Q: The target is a bacterial DUF4288 domain-containing protein: MTRYRLSRLLKTSASEVYLIWEGERRIGQVDIHYADSIIHAHMLLEVDLSDEEIMSLCAQIDEDIVTSYLPCFEREEFVITIFRGEEMDSFTYPPPQEDAEEE

The starting minibinder is: GRRRRRRRRRYEISLKIHLIRGGPWLTISVRVLLEIDDDDDEEEVREKVRRKRREAWAEALELLRAYREEERRRRQ

Backbone model:
């Protein structure tokens, strides 16, 4: 069993987007772009992972996702950029409370 | 029957990792050689690819660890 679950959110002819889960916790996402023989990925992590955990996750993405794109190993390079970030604080819409005027 | 020349096909597994984590941009590049013989069946090819892919990611981790250790010692 792999440590991380990868749920595909979007697939186009030349790109994929996956959400990354550790158990039931979403820990980030990865956007993957297939530019001919070069694969460009951008990973946004919402939690702190150690260097070892980051490399393990990248290796899992390489094996589980990128391998299915290249059936005979035609890629030249896998480029991945890793950011640490957080979900913005507000798409909160408490409609009754936002519409209520403060006295 | 007629002899066919054996061919080895050479591939490179190339990784480039940009790590942006509250500091300067760090880039790690790893390239490893993968050789596939024409006689390798599909399962043998998959296993060779898997081994080399794992080696490439392990090398990337070792390079990152070495960088972190050197940076820490310089700040002593």
């Amino acid at each position: 069993m792999t440590r991380y679950r990868l749920s595909r959110l979007l697939k186009t002819s030349a790109s994929e987007v996956y959400l990354i889960w550790e158990g039931e916790r979403r820990i980030g996402q990865v956007d993957i772009h297939y530019a001919d023989s070069i694969i460009h990925a951008h990973m946004l992590l919402e939690v702190d992972l150690s260097d070892e955990e980051i490399m393990s996750l990248c290796a899992q993405i390489d094996e589980d996702i990128v391998t299915s794109y290249l059936p005979c190993f035609e890629r030249e390079e896998f480029v991945i950029t890793i950011f640490r970030g957080e979900e913005m604080d507000s798409f909160t819409y408490p409609p009754p409370q936002e519409d209520a005027e403060e006295e | 029957g007629r002899r066919r020349r054996r061919r080895r096909r050479r591939y490179e597994i190339s990784l480039k990792i940009h790590l942006i984590r509250g500091g300067p941009w760090l880039t790690i590049s790893v390239r490893v050689l993968l050789e596939i013989d024409d006689d390798d069946d599909e399962e043998e090819v998959r296993e060779k690819v898997r081994r080399k892919r794992r080696e490439a990611w392990a090398e990337a981790l070792e390079l990152l660890r070495a960088y972190r250790e050197e940076e820490r010692r310089r700040r002593q």

A: All structures and binding effects here are computed estimates, untested by experiment.

Q: The first candidate has Ile17Tyr and His18Thr on the binder's first strand. Ile17 touches target Ile80, while His18 touches target Thr81 and makes backbone hydrogen bonds with Ile80 and Ile82. Keep it or drop it?

A: Drop it; predicted binding suffers greatly. Tyr17 meets target Phe78, binder Leu15 loses that ring, and Thr18 keeps only the Ile80 backbone bond. The pairing between the two proteins' strands probably weakens.

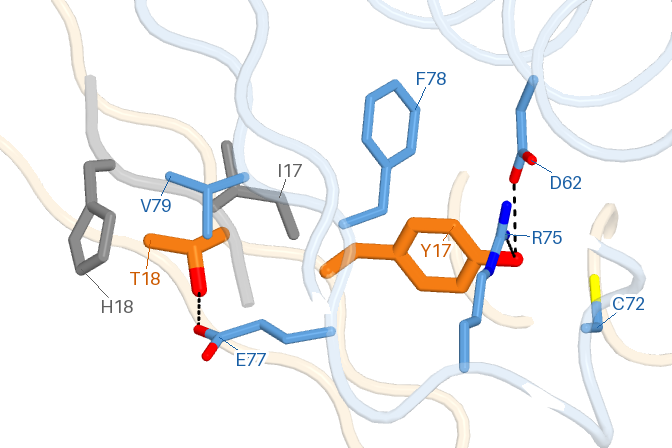
Ile17Tyr and His18Thr near target Phe78 and Val79, with the old binder overlaid on the new pose (old side chains gray, new orange, target blue). Each close-up shows one of several predicted models, with close polar atoms joined by dashes; only those that persist from model to model count as bonds in the text.

Q: Binder Ile13 grazes target Arg75, and Leu34 rests on target Phe73. How would you characterise Ile13Leu with Leu34His?

A: Severely impaired binding, as modelled. Neither new residue holds a steady contact, and the binder shifts. Losing hydrophobic cover for Phe73 may contribute.

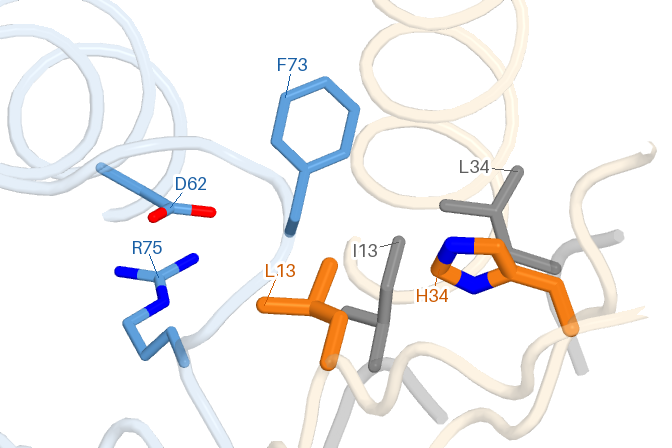
Ile13Leu and Leu34His with target Phe73 and Arg75.

Q: On the binder's helix, Ala60 touches target Met55 and Arg65 forms a salt bridge with target Glu52. Is binding worse or better with Ala60Val and Arg65Met?

A: Predicted to be worse. Val60 still touches Met55, but uncharged Met65 finds no steady partner, so the lost bridge is a likely cost.

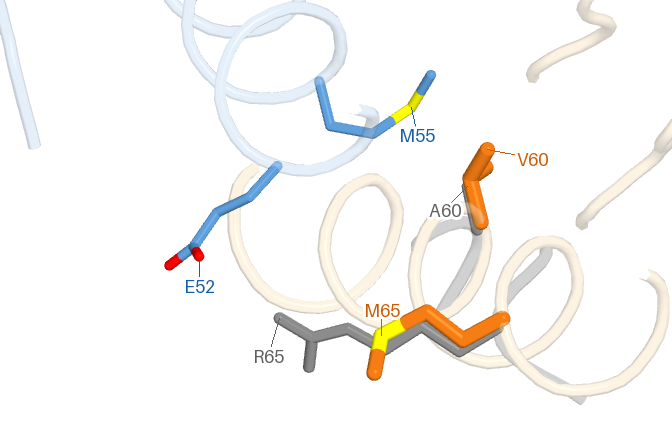
Ala60Val and Arg65Met with target Glu52 and Met55.

Q: Binder Lys16 bridges to target Glu77 and touches Val79, while Ile13 only brushes target Arg75. Do Ile13Glu and Lys16Arg do anything to binding?

A: Yes, they strengthen it in the model, and this becomes the reference, the design to beat. Glu13 forms a salt bridge with Arg75, Arg16 keeps the Glu77 bridge, and binder Ser14 gains a backbone bond to target Glu76. The added charge pair plausibly secures this end of the strand, though neither mutation appears alone.

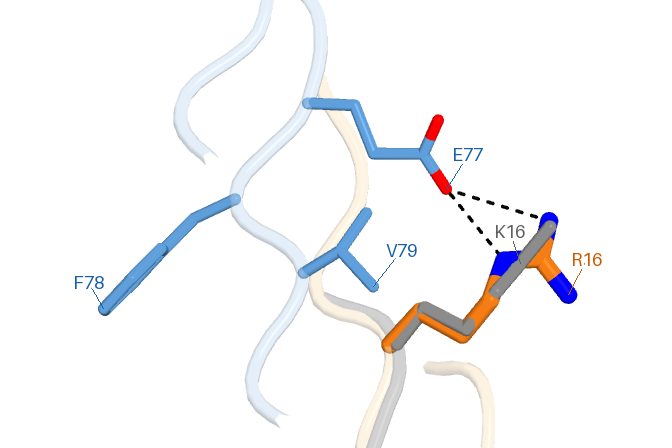
Lys16Arg with target Glu77, Phe78 and Val79.

Q: Binder Leu19 touches target Ile82, and Leu64 touches target Asp51 and Met55. Is Leu19Met with Leu64Val worth ordering over the reference?

A: Predicted binding is about the same, so the reference stays. Met19 moves to target Ile54, and Val64 retains only Asp51. Both remain hydrophobic, which may explain the tolerance.

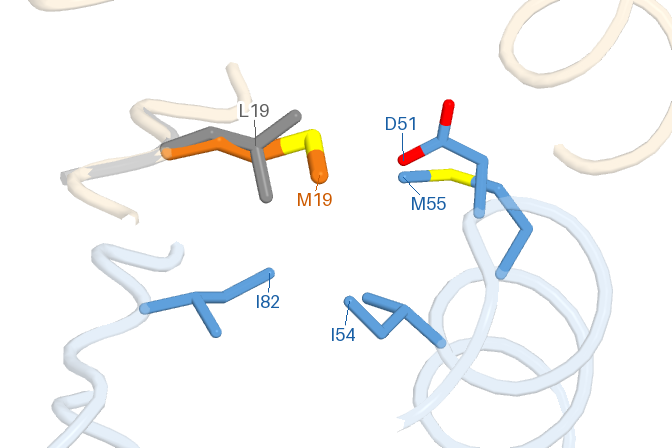
Leu19Met with target Ile54 and Ile82.

Q: Binder Arg16 bridges to target Glu77. Helix residue Arg53 hydrogen-bonds to target Thr67 and lies against Arg75, despite their like charges. Would you keep Arg16Leu with Arg53Val?

A: No; computed binding falls sharply. The pose changes, Leu16 has no steady contact, and Val53 touches target Asp62. Neither can supply the arginines' polar bonds, so either could be responsible.

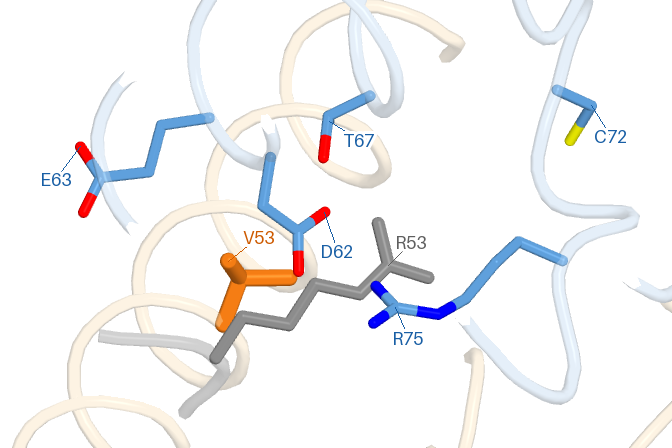
Arg53Val with target Asp62, Thr67 and Arg75.

Q: Binder His18 lies on target Thr81, and Leu64 on target Asp51 and Met55. What is the outcome of His18Asn with Leu64Gln?

A: Impaired predicted binding. Yet the contacts persist, and Asn18 and Gln64 add hydrogen bonds to Thr81 and Asp51 respectively. The contacts don't explain the decline.

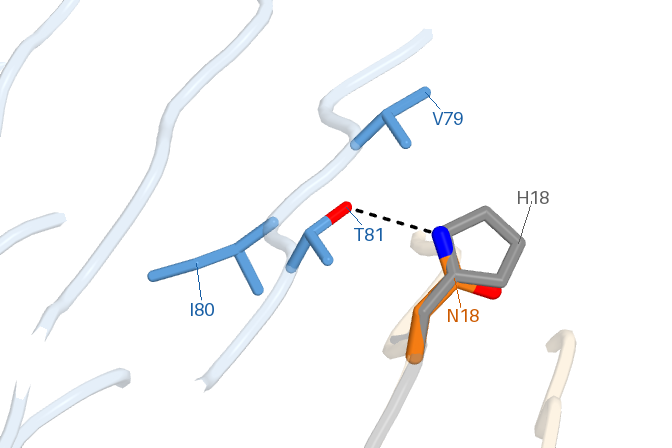
His18Asn with target Val79, Ile80 and Thr81.

Q: Binder Leu19 touches target Ile82, and Arg54 bridges to target Glu63. Worse or better with Leu19His and Arg54Gln?

A: Worse, by prediction. His19 still meets Ile82, but Gln54 hardly reaches Glu63. Both the lost bridge and a polar ring against a hydrophobic residue could hurt.

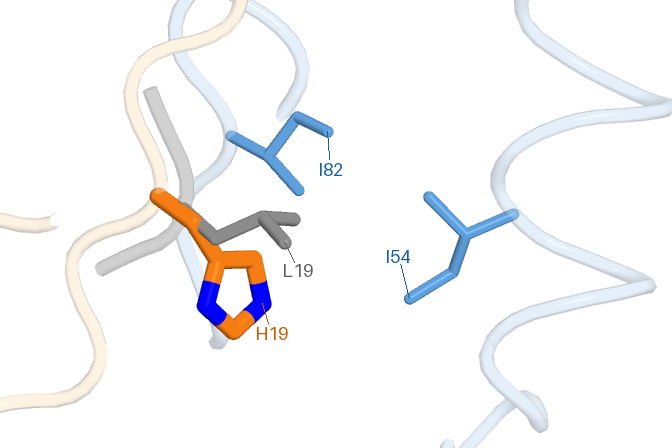
Leu19His with target Ile54 and Ile82.

Q: Binder Ile20 touches target Thr81 and Phe83, and Leu61 touches target Asp51, Glu52 and Met55. Do Ile20Leu and Leu61Ala change binding at all?

A: Not really; they are modelled as neutral, and neither is kept. Leu20 retains Phe83 and its backbone bond to target Ile82, while Ala61 retains only Met55. The contacts given up seem dispensable.

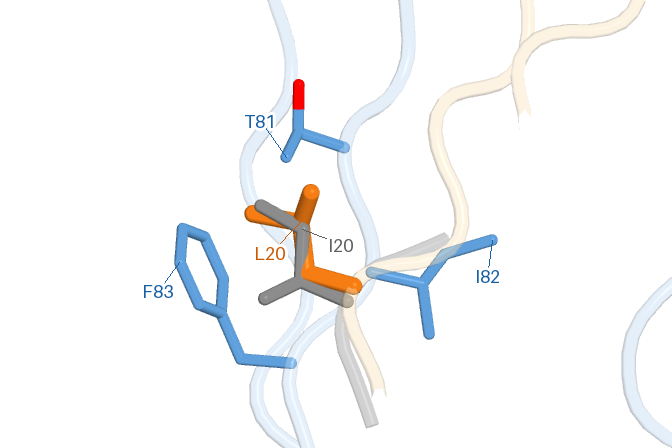
Ile20Leu with target Thr81, Ile82 and Phe83.

Q: Binder His18 sits on target Thr81, and loop residue Arg21 skims target Leu49, Asp51 and Ile54. Should I order His18Tyr with Arg21Glu?

A: Expected binding drops steeply, so no. Tyr18 keeps the backbone bonds and adds target Val79, while Glu21 has no steady contact. A negative charge near Asp51 may be unfavorable, but the tyrosine could also contribute.

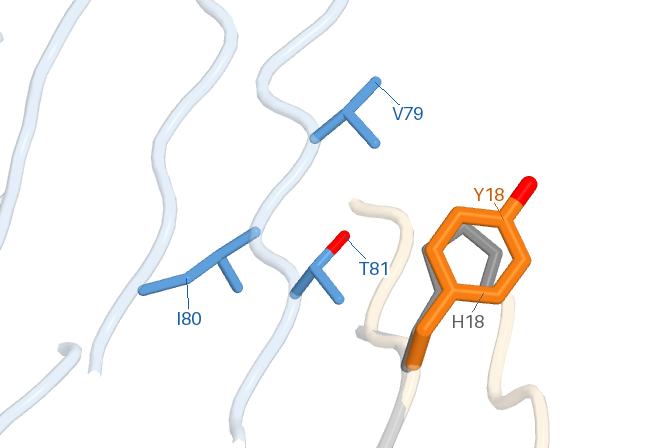
His18Tyr with target Val79, Ile80 and Thr81.

Q: Binder Leu19 meets target Ile82, and Leu61 meets target Asp51, Glu52 and Met55. Keep or drop Leu19Lys with Leu61Phe?

A: Drop it; modelled binding suffers badly. Phe61 touches the same residues, while Lys19 trades Ile82 for a salt bridge with Asp51. That bridge may be a poor substitute for hydrophobic packing, or the larger ring may crowd the helix.

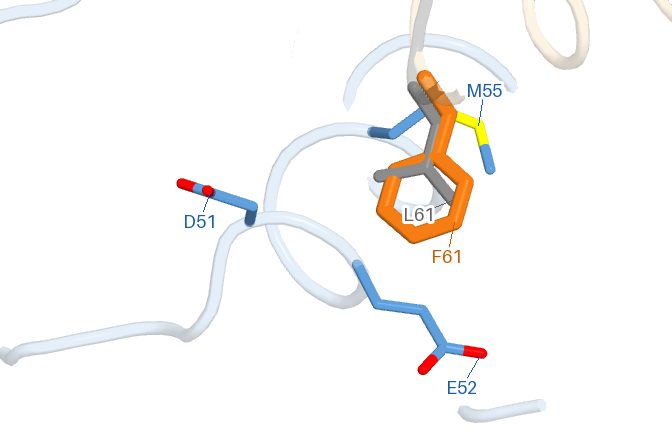
Leu61Phe with target Asp51, Glu52 and Met55.

Q: Binder Glu12 grazes target Arg75 and Glu76, and Arg50 bridges to target Glu63. How do you characterise Glu12Val with Arg50Val?

A: Essentially unchanged predicted binding, so the reference stands. Val12 brushes Glu76, and Val50 touches Glu63 without a bridge. That bridge may be redundant, since binder Arg54 also pairs with Glu63.

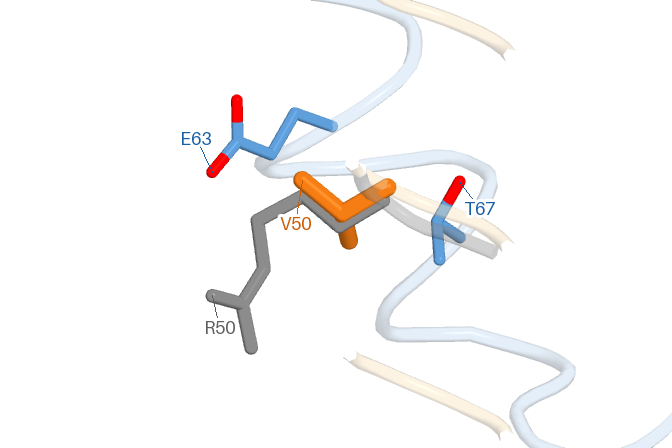
Arg50Val with target Glu63 and Thr67.

Q: Binder Leu15 packs against target Phe78, and Arg53 bonds to target Thr67. Is binding worse or better with Leu15Ala and Arg53Ile?

A: Far worse in the prediction. The binder sits differently, with Ala15 making no steady contact and Ile53 against target Asp62, Glu63 and Val66. Alanine is probably too short for Phe78, and isoleucine cannot make the Thr67 bond.

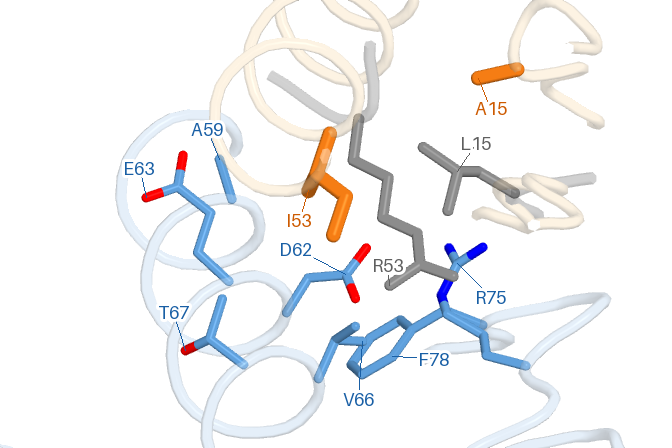
Leu15Ala and Arg53Ile with target Asp62, Glu63, Val66, Thr67 and Phe78.

Q: Binder Ile20 lies on target Thr81 and Phe83, and Arg53 reaches target Thr67 and Arg75. Do Ile20Phe and Arg53Ala affect binding?

A: Yes, they are predicted to weaken it greatly. The model cannot place the binder reliably, so there are no new contacts to interpret. Losing Arg53 is again a suspect.

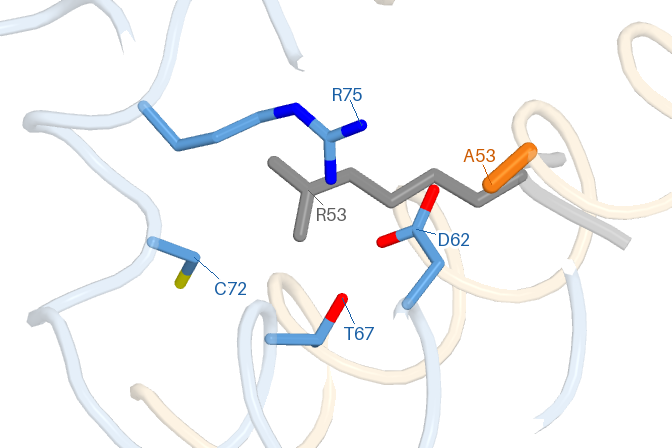
Arg53Ala with target Asp62, Thr67, Cys72 and Arg75.

Q: Binder Ser14 hydrogen-bonds to target Glu77 and pairs with the backbone of Glu76 and Phe78. Arg21 skims target Leu49, Asp51 and Ile54. Would you order Ser14Arg with Arg21Ile?

A: Yes; predicted binding improves, making this the new reference. Arg14 keeps the backbone bonds and lies against Glu77, while Ile21 settles on target Ile82 and Arg84. Extra packing at both ends of the strand likely helps, though the credit can't be divided.

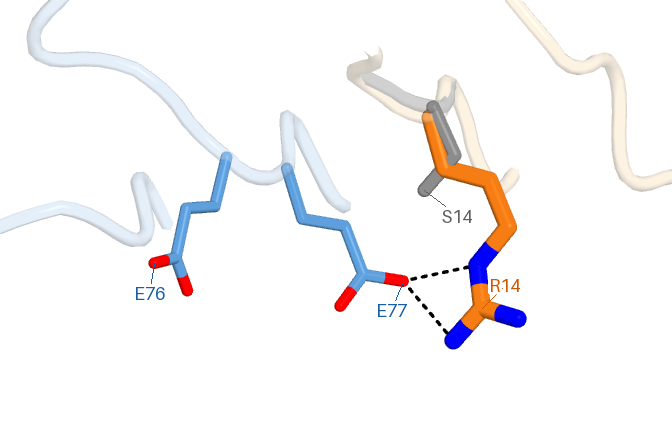
Ser14Arg with target Glu76 and Glu77.

Q: Binder Ile17 touches target Ile80, and Arg53 still bonds to target Thr67. Keep or drop Ile17Leu with Arg53Met?

A: Drop it; computed binding is much poorer. Leu17 adds target Met55 and Ile82, while Met53 touches target Cys72 and loses the Thr67 bond. Every Arg53 replacement accompanies a large predicted loss, which suggests it matters, although each comes with another mutation.

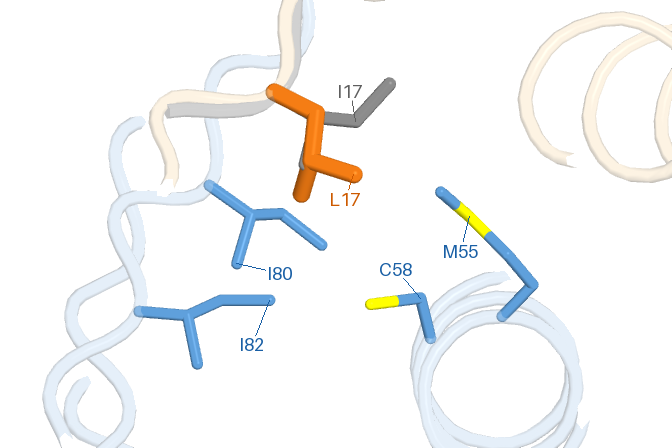
Ile17Leu with target Met55, Ile80 and Ile82.

Q: Which design is best overall?

A: The one carrying Ile13Glu, Ser14Arg, Lys16Arg and Arg21Ile, predicted to bind better than the start, with a confidently modelled interface: GRRRRRRRRRYEERLRIHLIIGGPWLTISVRVLLEIDDDDDEEEVREKVRRKRREAWAEALELLRAYREEERRRRQ

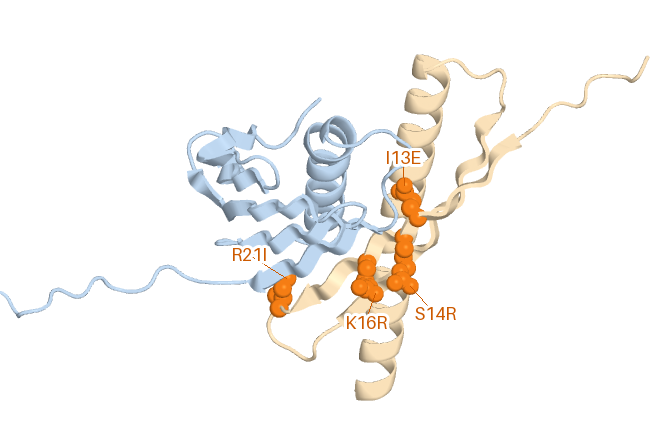
The final complex, with the target pale blue, the binder pale orange and the mutated side chains as orange spheres.

Q: What does this target want from a binder?

A: The predictions favor a strand whose positions 14, 16, 18 and 20 pair with the target's backbone from Glu76 to Ile82. Hydrophobic binder residues Leu15, Ile17, Leu19 and Ile21 cover target Phe78, Ile80 and Ile82. Binder Glu13 and Arg16 complement target Arg75 and Glu77, with Arg14 also against Glu77 and His18 on target Thr81.

On the binder's helix, they favor Arg53 reaching target Thr67, and Arg54 and Arg65 facing target Glu63 and Glu52. Binder Trp57 spans target Met55, Cys58, Ala59, Asp62 and Phe78, though no candidate probes it. Binder positions 12 and 50 appear tolerant, and 61 and 64 accept smaller hydrophobic residues.

With the caution that all mutations come in pairs, the predictions argue against replacing binder Arg53 or His18, shrinking Leu15, or putting polar residues at 19 or an acid at 21. Added contacts alone do not guarantee better predicted binding.